# Mutating a minibinder against a galactitol-specific IIB component

The starting design is a 94-residue helical minibinder that lays its third and fourth helices against a mostly helical patch of its target, the galactitol-specific IIB component of the phosphotransferase system from Enterobacterales. All structures and binding effects described here are computed, not measured.

Target: MQLACDSTRVKRLKTDKEQVNNMKIMAICGSGLGSSFMVEMNIKKVLKKLNIQADVQHSDLSSAIPGEADLFVMAKDIAASASIPENQLVVITNIIDINELETKLIAHFEKHPVS

Starting design: SPSRRLQRRIIRTVVDDMYDFLRRFFDDEREIRRILREARRVMRRAFRRGRSAIAALIEAMYVLLDADDDEVMDNAIELFLRLQRKVERLVAQN

Here is the predicted structure of the unmutated complex.
Amino acid sequence: MQLACDSTRVKRLKTDKEQVNNMKIMAICGSGLGSSFMVEMNIKKVLKKLNIQADVQHSDLSSAIPGEADLFVMAKDIAASASIPENQLVVITNIIDINELETKLIAHFEKHPVS
Amino acid sequence: SPSRRLQRRIIRTVVDDMYDFLRRFFDDEREIRRILREARRVMRRAFRRGRSAIAALIEAMYVLLDADDDEVMDNAIELFLRLQRKVERLVAQN
Repeated sequence: MQLACDSTRVKRLKTDKEQVNNMKIMAICGSGLGSSFMVEMNIKKVLKKLNIQADVQHSDLSSAIPGEADLFVMAKDIAASASIPENQLVVITNIIDINELETKLIAHFEKHPVS
Repeated sequence: SPSRRLQRRIIRTVVDDMYDFLRRFFDDEREIRRILREARRVMRRAFRRGRSAIAALIEAMYVLLDADDDEVMDNAIELFLRLQRKVERLVAQN
């Protein structure tokens, strides 16, 4: 059972958000909170381009536990410290390179389809 | 966490830039003001909880992104980077 405690509801300039059971993706980039947020934003942009629905969040390495998300996107320098199976992990080397991210996400989804 | 005076200055800086950003895409002044009130609220809450200035900025960015608007999404990283630099400068000077 997925239970999200959403305590905030902001009236939208455009449309109301429908609740859907989406894949959860977690962005993790060292100790830099701003860097993890930027990876999250770039993931959202790529997913929008690919027309893929997912819940994307950012977090720190201490939250990188296989049950906490369906997919983890991590910077290379910290991925070796994580105990995340290959089928749940995408490793990026340049956190601001959206083309690298897109390429690696596509490759991951082709290799590890959501069953 | 920044002093209360610095917190107010950071919030004002963020909200003013968010206003200028939203005006580029939206004409409804009341709706823009509603979003900015929510951004102020979440930033104050973050500071009350002892969160950093960057953490507070990120909360405001989520309010903006919750609009689920293509133009906002396409330009949000540029806005975040500009605001991060301004916030970091304010913190460094105080």

From helix 3, binder I58, M61, Y62 and L65 gather around target F37, with Y62 also hydrogen-bonding to target E40 and H58. From helix 4, I77, F80 and L81 cover target G34, F37, M38 and M41, while binder D70 and M73 meet target K48 and K45, respectively. Each mutant is compared with the reference, the best design up to that point.

## 1. M73F

Binder M73, in helix 4, rests against target K45. Compared with the starting design, M73F produces tighter predicted binding and becomes the reference. The pose shifts, the ring reaches target M41, K44, K45 and K48, and binder I77 picks up K45. The aliphatic stems of those lysines probably make a good bed for an aromatic ring.

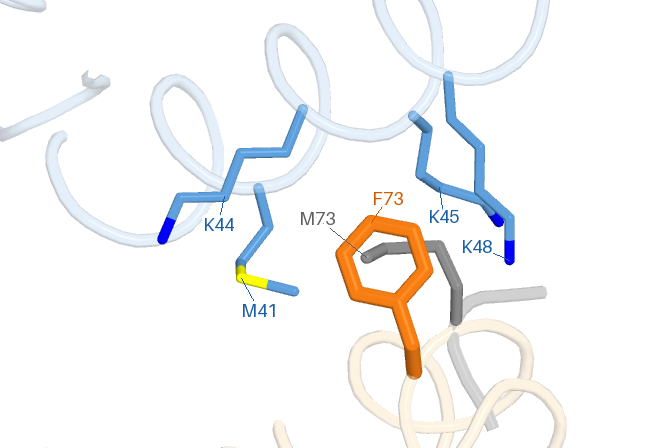
M73F with target M41, K44, K45 and K48, showing the old side chain in gray, the new in orange and target residues in blue. Each close-up shows one of several predicted models, with close polar atoms joined by dashes; the discussion ignores those that don't recur across predictions.

## 2. L81H

Binder L81 lies against target M38. The L81H mutant is likely to bind about as well as the reference and is not kept. Histidine only grazes M38, and binder I77 loses target N42 and K45, suggesting that these contacts have some slack.

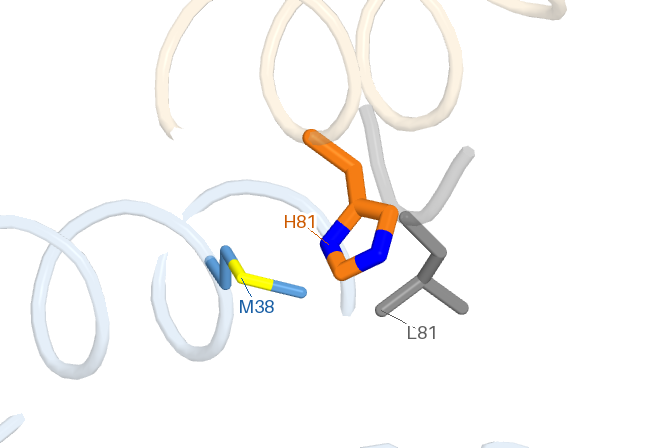
L81H beside target M38.

## 3. Y62K

Binder Y62 nestles against target F37, E40 and H58, hydrogen-bonding to E40 and H58. With Y62K, predicted affinity worsens. Lysine merely brushes H58 and forms no salt bridge with E40, so a flexible positive charge seems a poor substitute for the ring and hydroxyl.

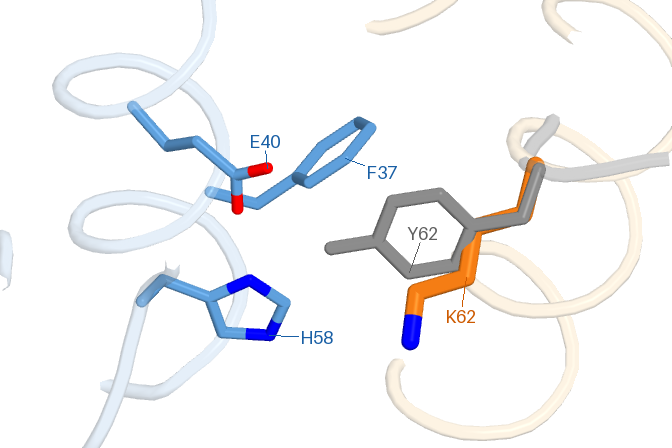
Y62K with target F37, E40 and H58.

## 4. F80Q

Binder F80 covers target G34, F37 and M38. F80Q is computed to be strongly affinity-reducing. Glutamine retains only F37; binder L65 gains contact with that ring, but I77 loses target N42 and K45. Glycine's lack of a side chain probably leaves a hollow that phenylalanine fills better than a polar amide.

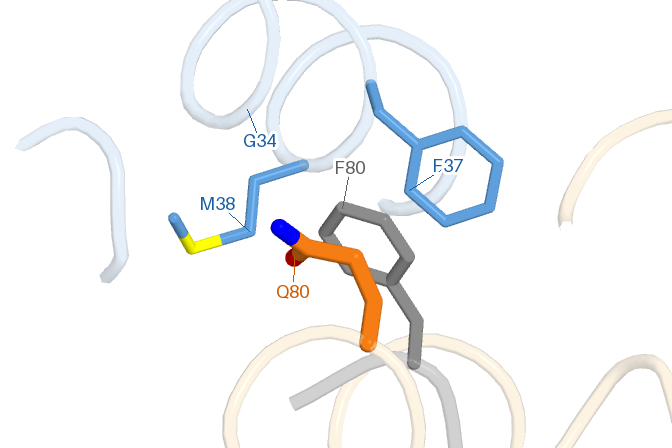
F80Q with target G34, F37 and M38.

## 5. A76S

Binder A76, in helix 4, makes glancing contact with target M41. A76S produces tighter modelled binding and joins M73F in the reference. Serine touches M41 just as lightly, so the contacts do not explain the gain.

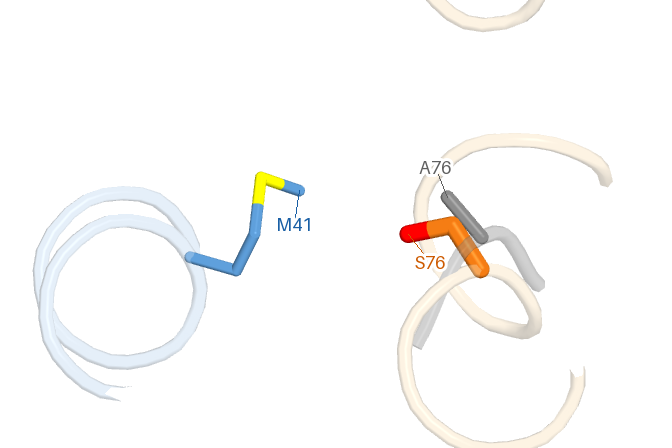
A76S beside target M41.

## 6. D70P

Binder D70 forms a salt bridge with target K48. The D70P mutant is expected to bind less avidly than the reference. Proline scarcely reaches K48, and binder Y62 loses its packing against target E40. The missing charge pair is a likely cause, though proline may also constrain the backbone of helix 4.

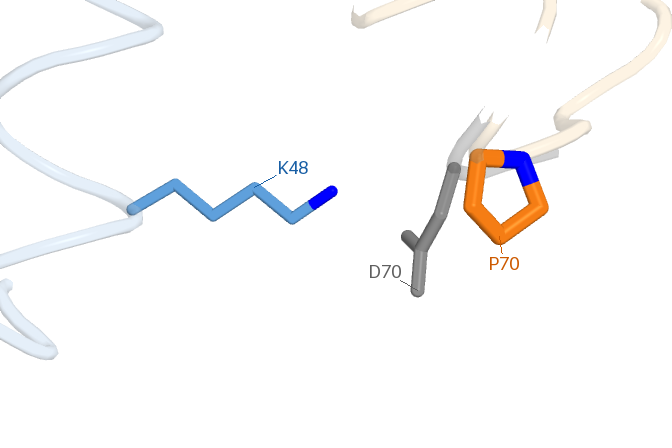
D70P beside target K48.

## 7. R30E/Y62R/E88R

Binder R30 and E88 make no lasting target contact, whereas Y62 engages target F37, E40 and H58. With the three mutations, predicted affinity falls. Positions 30 and 88 stay uninvolved. R62 forms a salt bridge with E40 and a hydrogen bond with H58, but gives up F37 and sits near the positive charge of target K44. That trade may be responsible, although the other mutations cannot be excluded.

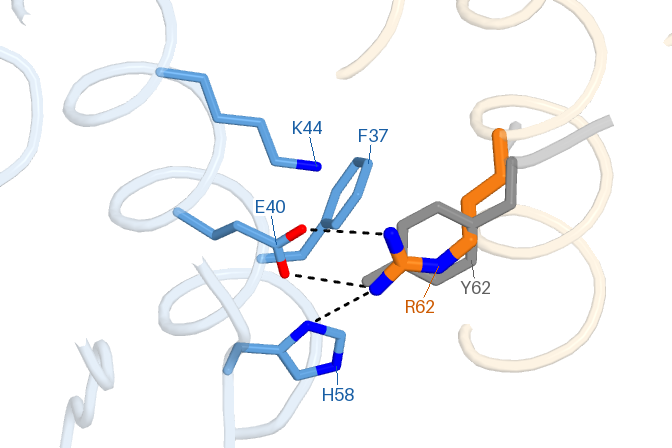
Y62R with target F37, E40, K44 and H58.

## 8. Y62L/I77S/Q84T

In the reference, binder Y62 spans target F37, E40 and H58, I77 contacts target M38 and M41, and Q84 skims target G34. The combination is predicted to reduce affinity sharply. L62 keeps only F37, S77 keeps M38 and hydrogen-bonds to target K45, and T84 has no stable partner. Binder F73 also loses M41, and D74 its salt bridge to target K48. Thinner packing on both helices is a plausible explanation.

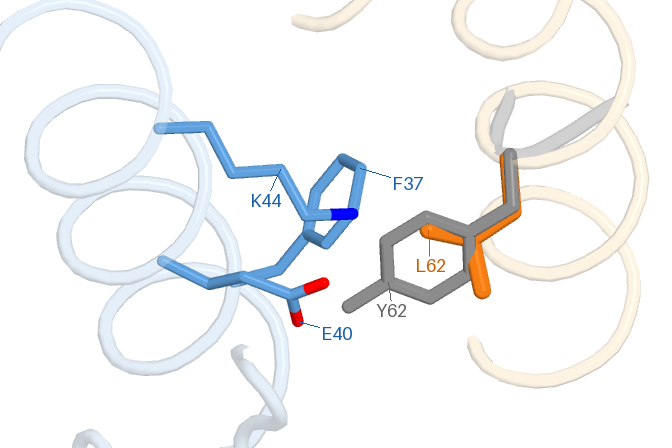
Y62L with target F37, E40 and K44, the old binder superimposed on the new pose.

## 9. I58W/M61V/I77W

Binder I58 lies against target L33 and F37, M61 against F37, and I77 against M38 and M41. Together the mutations produce much looser predicted binding. The mutant cannot be placed reliably on the target, so there are no contacts to interpret. Two tryptophans may simply overcrowd this face.

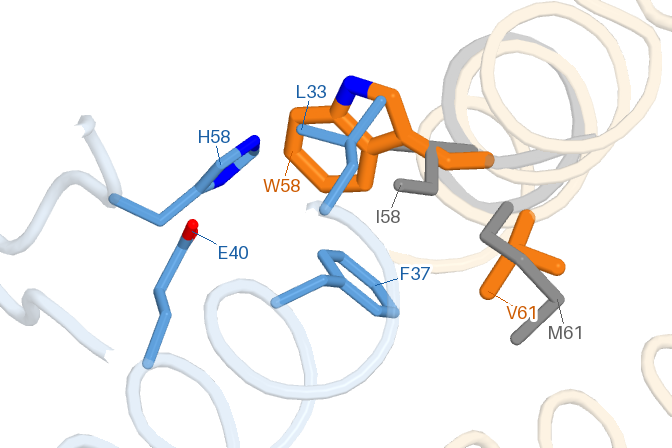
I58W and M61V with target L33, F37, E40 and H58, the mutant superimposed on the earlier design's pose.

## 10. Y62K

Lysine again replaces binder Y62, the partner of target F37, E40 and H58, now with A76S present. This mutant is expected to bind far less avidly than the reference. K62 only grazes H58, and binder F73 loses target M41, which suggests that the disturbance spreads to helix 4.

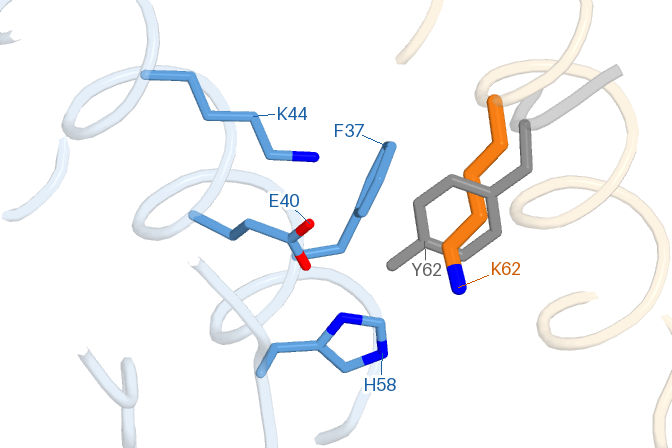
Y62K with target F37, E40, K44 and H58.

## 11. D66A/I77M/L81I

Binder D66 has no consistent target contact, I77 touches target M38 and M41, and L81 touches M38. Predicted affinity improves, and all three mutations enter the reference. M77 and I81 keep the same partners, and A66 still has none. A better hydrophobic fit around the target methionines is possible, but the contacts single out no cause.

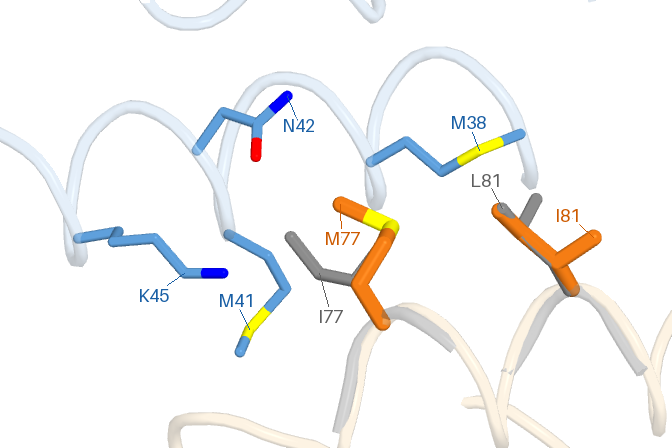
I77M and L81I with target M38, M41, N42 and K45.

## 12. I58V/Y62V/D70N

Binder I58 contacts target L33 and F37, Y62 engages F37, E40 and H58, and D70 pairs with K48. This set is computed to be strongly affinity-reducing. V58 keeps its partners, but V62 falls out of contact, N70 offers K48 a hydrogen bond in place of the salt bridge, and binder F73 loses target M41. Given the Y62K results, losing the tyrosine probably contributes.

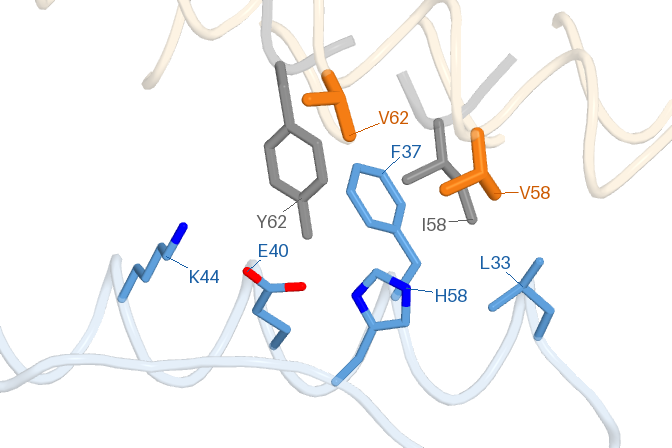
I58V and Y62V with target L33, F37, E40, K44 and H58.

## 13. Y62K

In the reference carrying D66A/I77M/L81I, binder Y62 still meets target F37, E40 and H58. Here Y62K produces looser predicted binding. Lysine finds no stable partner, and binder F73 again loses target M41. The accumulated mutations apparently do not make the tyrosine dispensable.

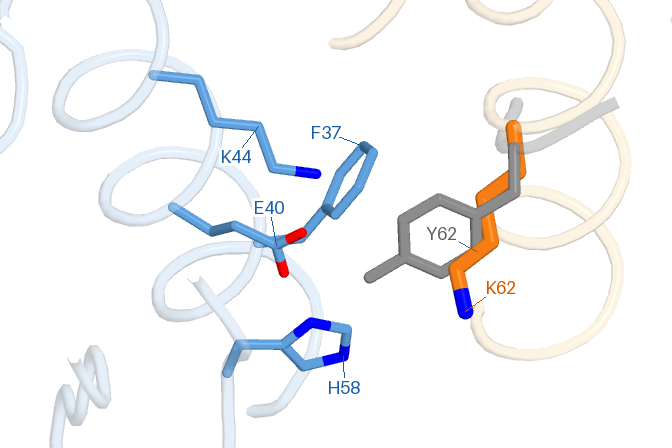
Y62K near target F37, E40, K44 and H58.

## 14. I54Y/M77I/Q84F

Binder I54 brushes target L33 and G34, M77 lies on M38 and M41, and Q84 brushes G34 and M38. The mutant is expected to bind much less avidly than the reference. Y54 has no lasting contact, I77 keeps both methionines, and F84 settles on G34. These modest changes do not readily account for so large a drop.

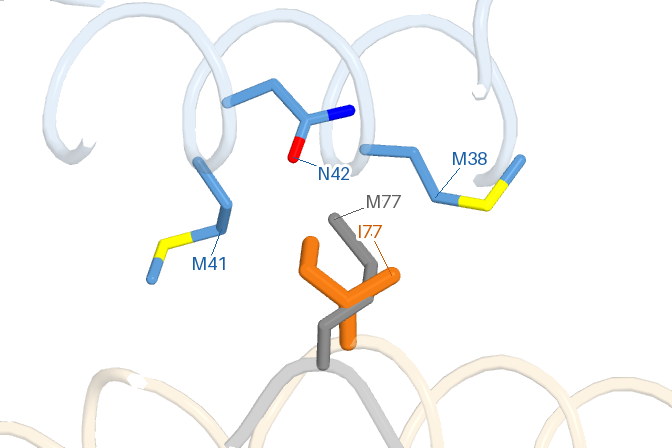
M77I with target M38, M41 and N42.

## 15. L65E

Binder L65, in helix 3, leans on target M41. With L65E, predicted affinity improves, giving a new reference. The pose shifts, and glutamate lies along target K44 and forms a salt bridge with it, despite the nearby negative charge of target E40.

Binder I54 now sits against target L33, F80 reaches M41, and D74 makes a backbone hydrogen bond with K45. Binder Y62 loses its packing against target H58, and F73 loses M41. The gain may reflect both the new charge pair and the reseating of the helices.

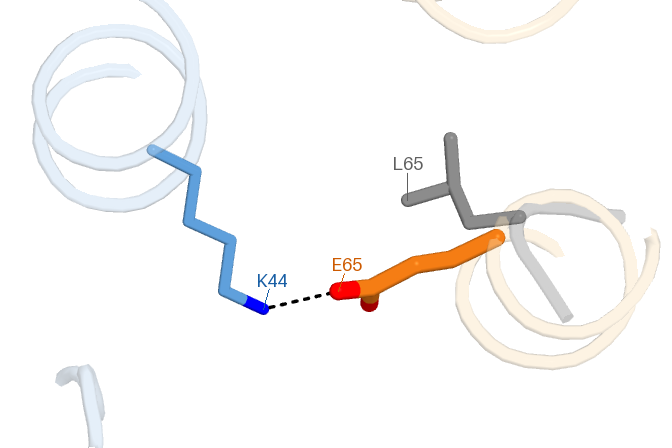
L65E beside target K44, the old binder superimposed on the new pose.

## 16. R45Y/Y62T/D74S

Binder R45 has no regular target partner, Y62 contacts target F37 and hydrogen-bonds to E40 and H58, and D74 has its backbone hydrogen bond with target K45. The mutations are predicted to reduce affinity greatly. Y45 stays uninvolved, while T62 only skims F37 and S74 only skims K45. In the shifted pose, binder E65 leaves target E40 and K44 for M41. The lost hydrogen bonds and salt bridge probably matter, though no mutation is isolated.

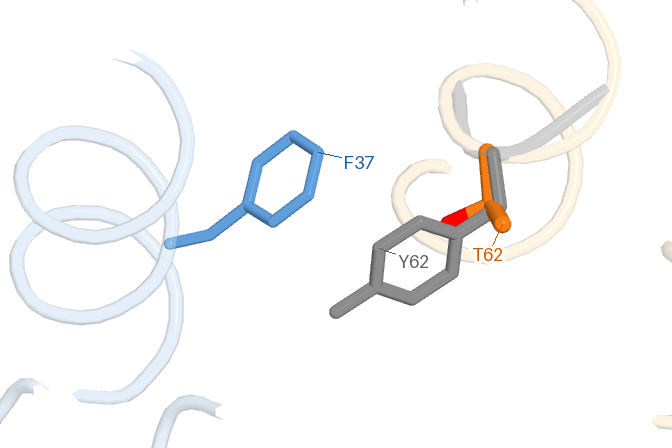
Y62T beside target F37, the old binder superimposed on the new pose.

## 17. E65W

Binder E65 pairs with target K44, close to target E40. E65W produces looser modelled binding than the reference. The pose shifts, tryptophan spreads over target F37, M41 and K44, and binder D74 gains a salt bridge with target K48. Since glutamate outperforms both leucine and tryptophan, charge pairing seems worth more here than hydrophobic coverage.

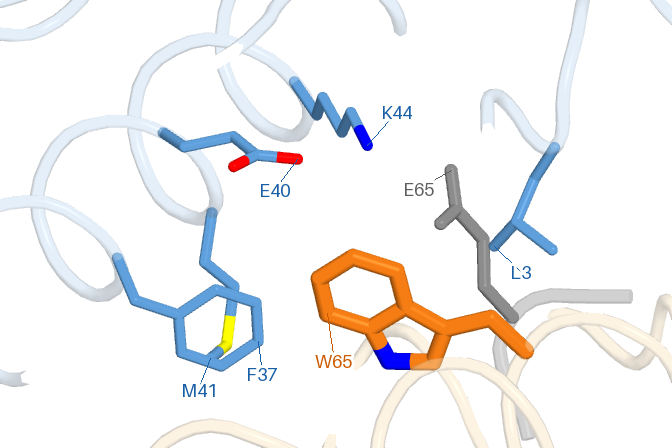
E65W with target L3, F37, E40, M41 and K44.

## 18. M77N

Binder M77 sits against target M38 and M41. The M77N mutant is expected to bind far less avidly than the reference. Asparagine leaves both methionines and hydrogen-bonds to target N42. As the pose shifts, binder Y62 and E65 move onto M41, E71 meets target K48, and E65 loses its salt bridge to K44. A short polar side chain apparently cannot replace the hydrophobic packing.

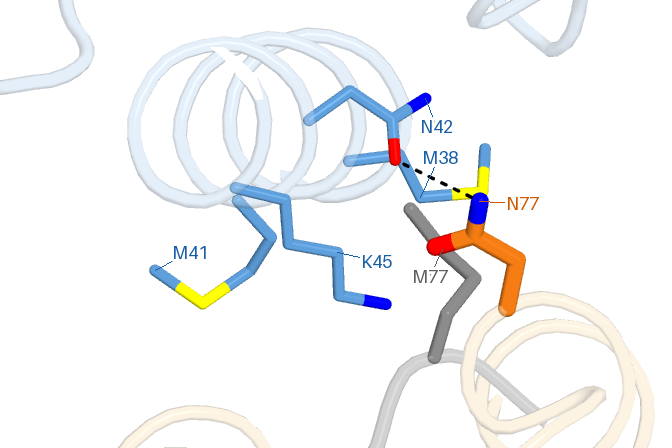
M77N with target M38, M41, N42 and K45.

## What this target wants from a binder

The best design carries L65E/D66A/M73F/A76S/I77M/L81I. It is predicted to bind far better than the start, with a confidently modelled interface.

Final design: SPSRRLQRRIIRTVVDDMYDFLRRFFDDEREIRRILREARRVMRRAFRRGRSAIAALIEAMYVLEAADDDEVFDNSMELFIRLQRKVERLVAQN

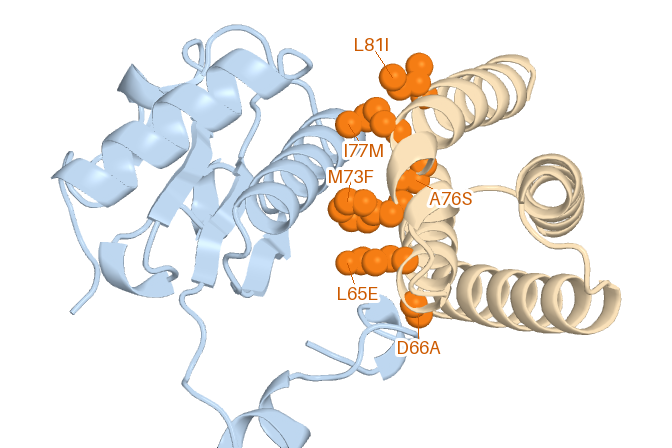
The final complex, with the target in pale blue, the binder in pale orange and side chains that differ from the start as orange spheres.

The predictions favor a hydrophobic core over target L33, G34, F37, M38 and M41, supplied by binder I54, I58, M61, M77, F80 and I81. Single mutations support phenylalanine at 80 and a nonpolar chain at 77, whereas 81 tolerates histidine. Beside this core they favor Y62, which combines packing against target F37 with hydrogen bonds to E40 and H58. Every mutant lacking it fares worse.

Along target K44, K45 and K48, the predictions favor an aromatic ring at binder 73 and acidic side chains at 65 and 70. Serine at 76 helps for no evident reason, and D66A/I77M/L81I is supported only as a group. The predictions argue against replacing Y62, putting polar amides at 77 or 80, trading away the salt bridges at 65 and 70, or loading the core with bulk as in I58W/M61V/I77W.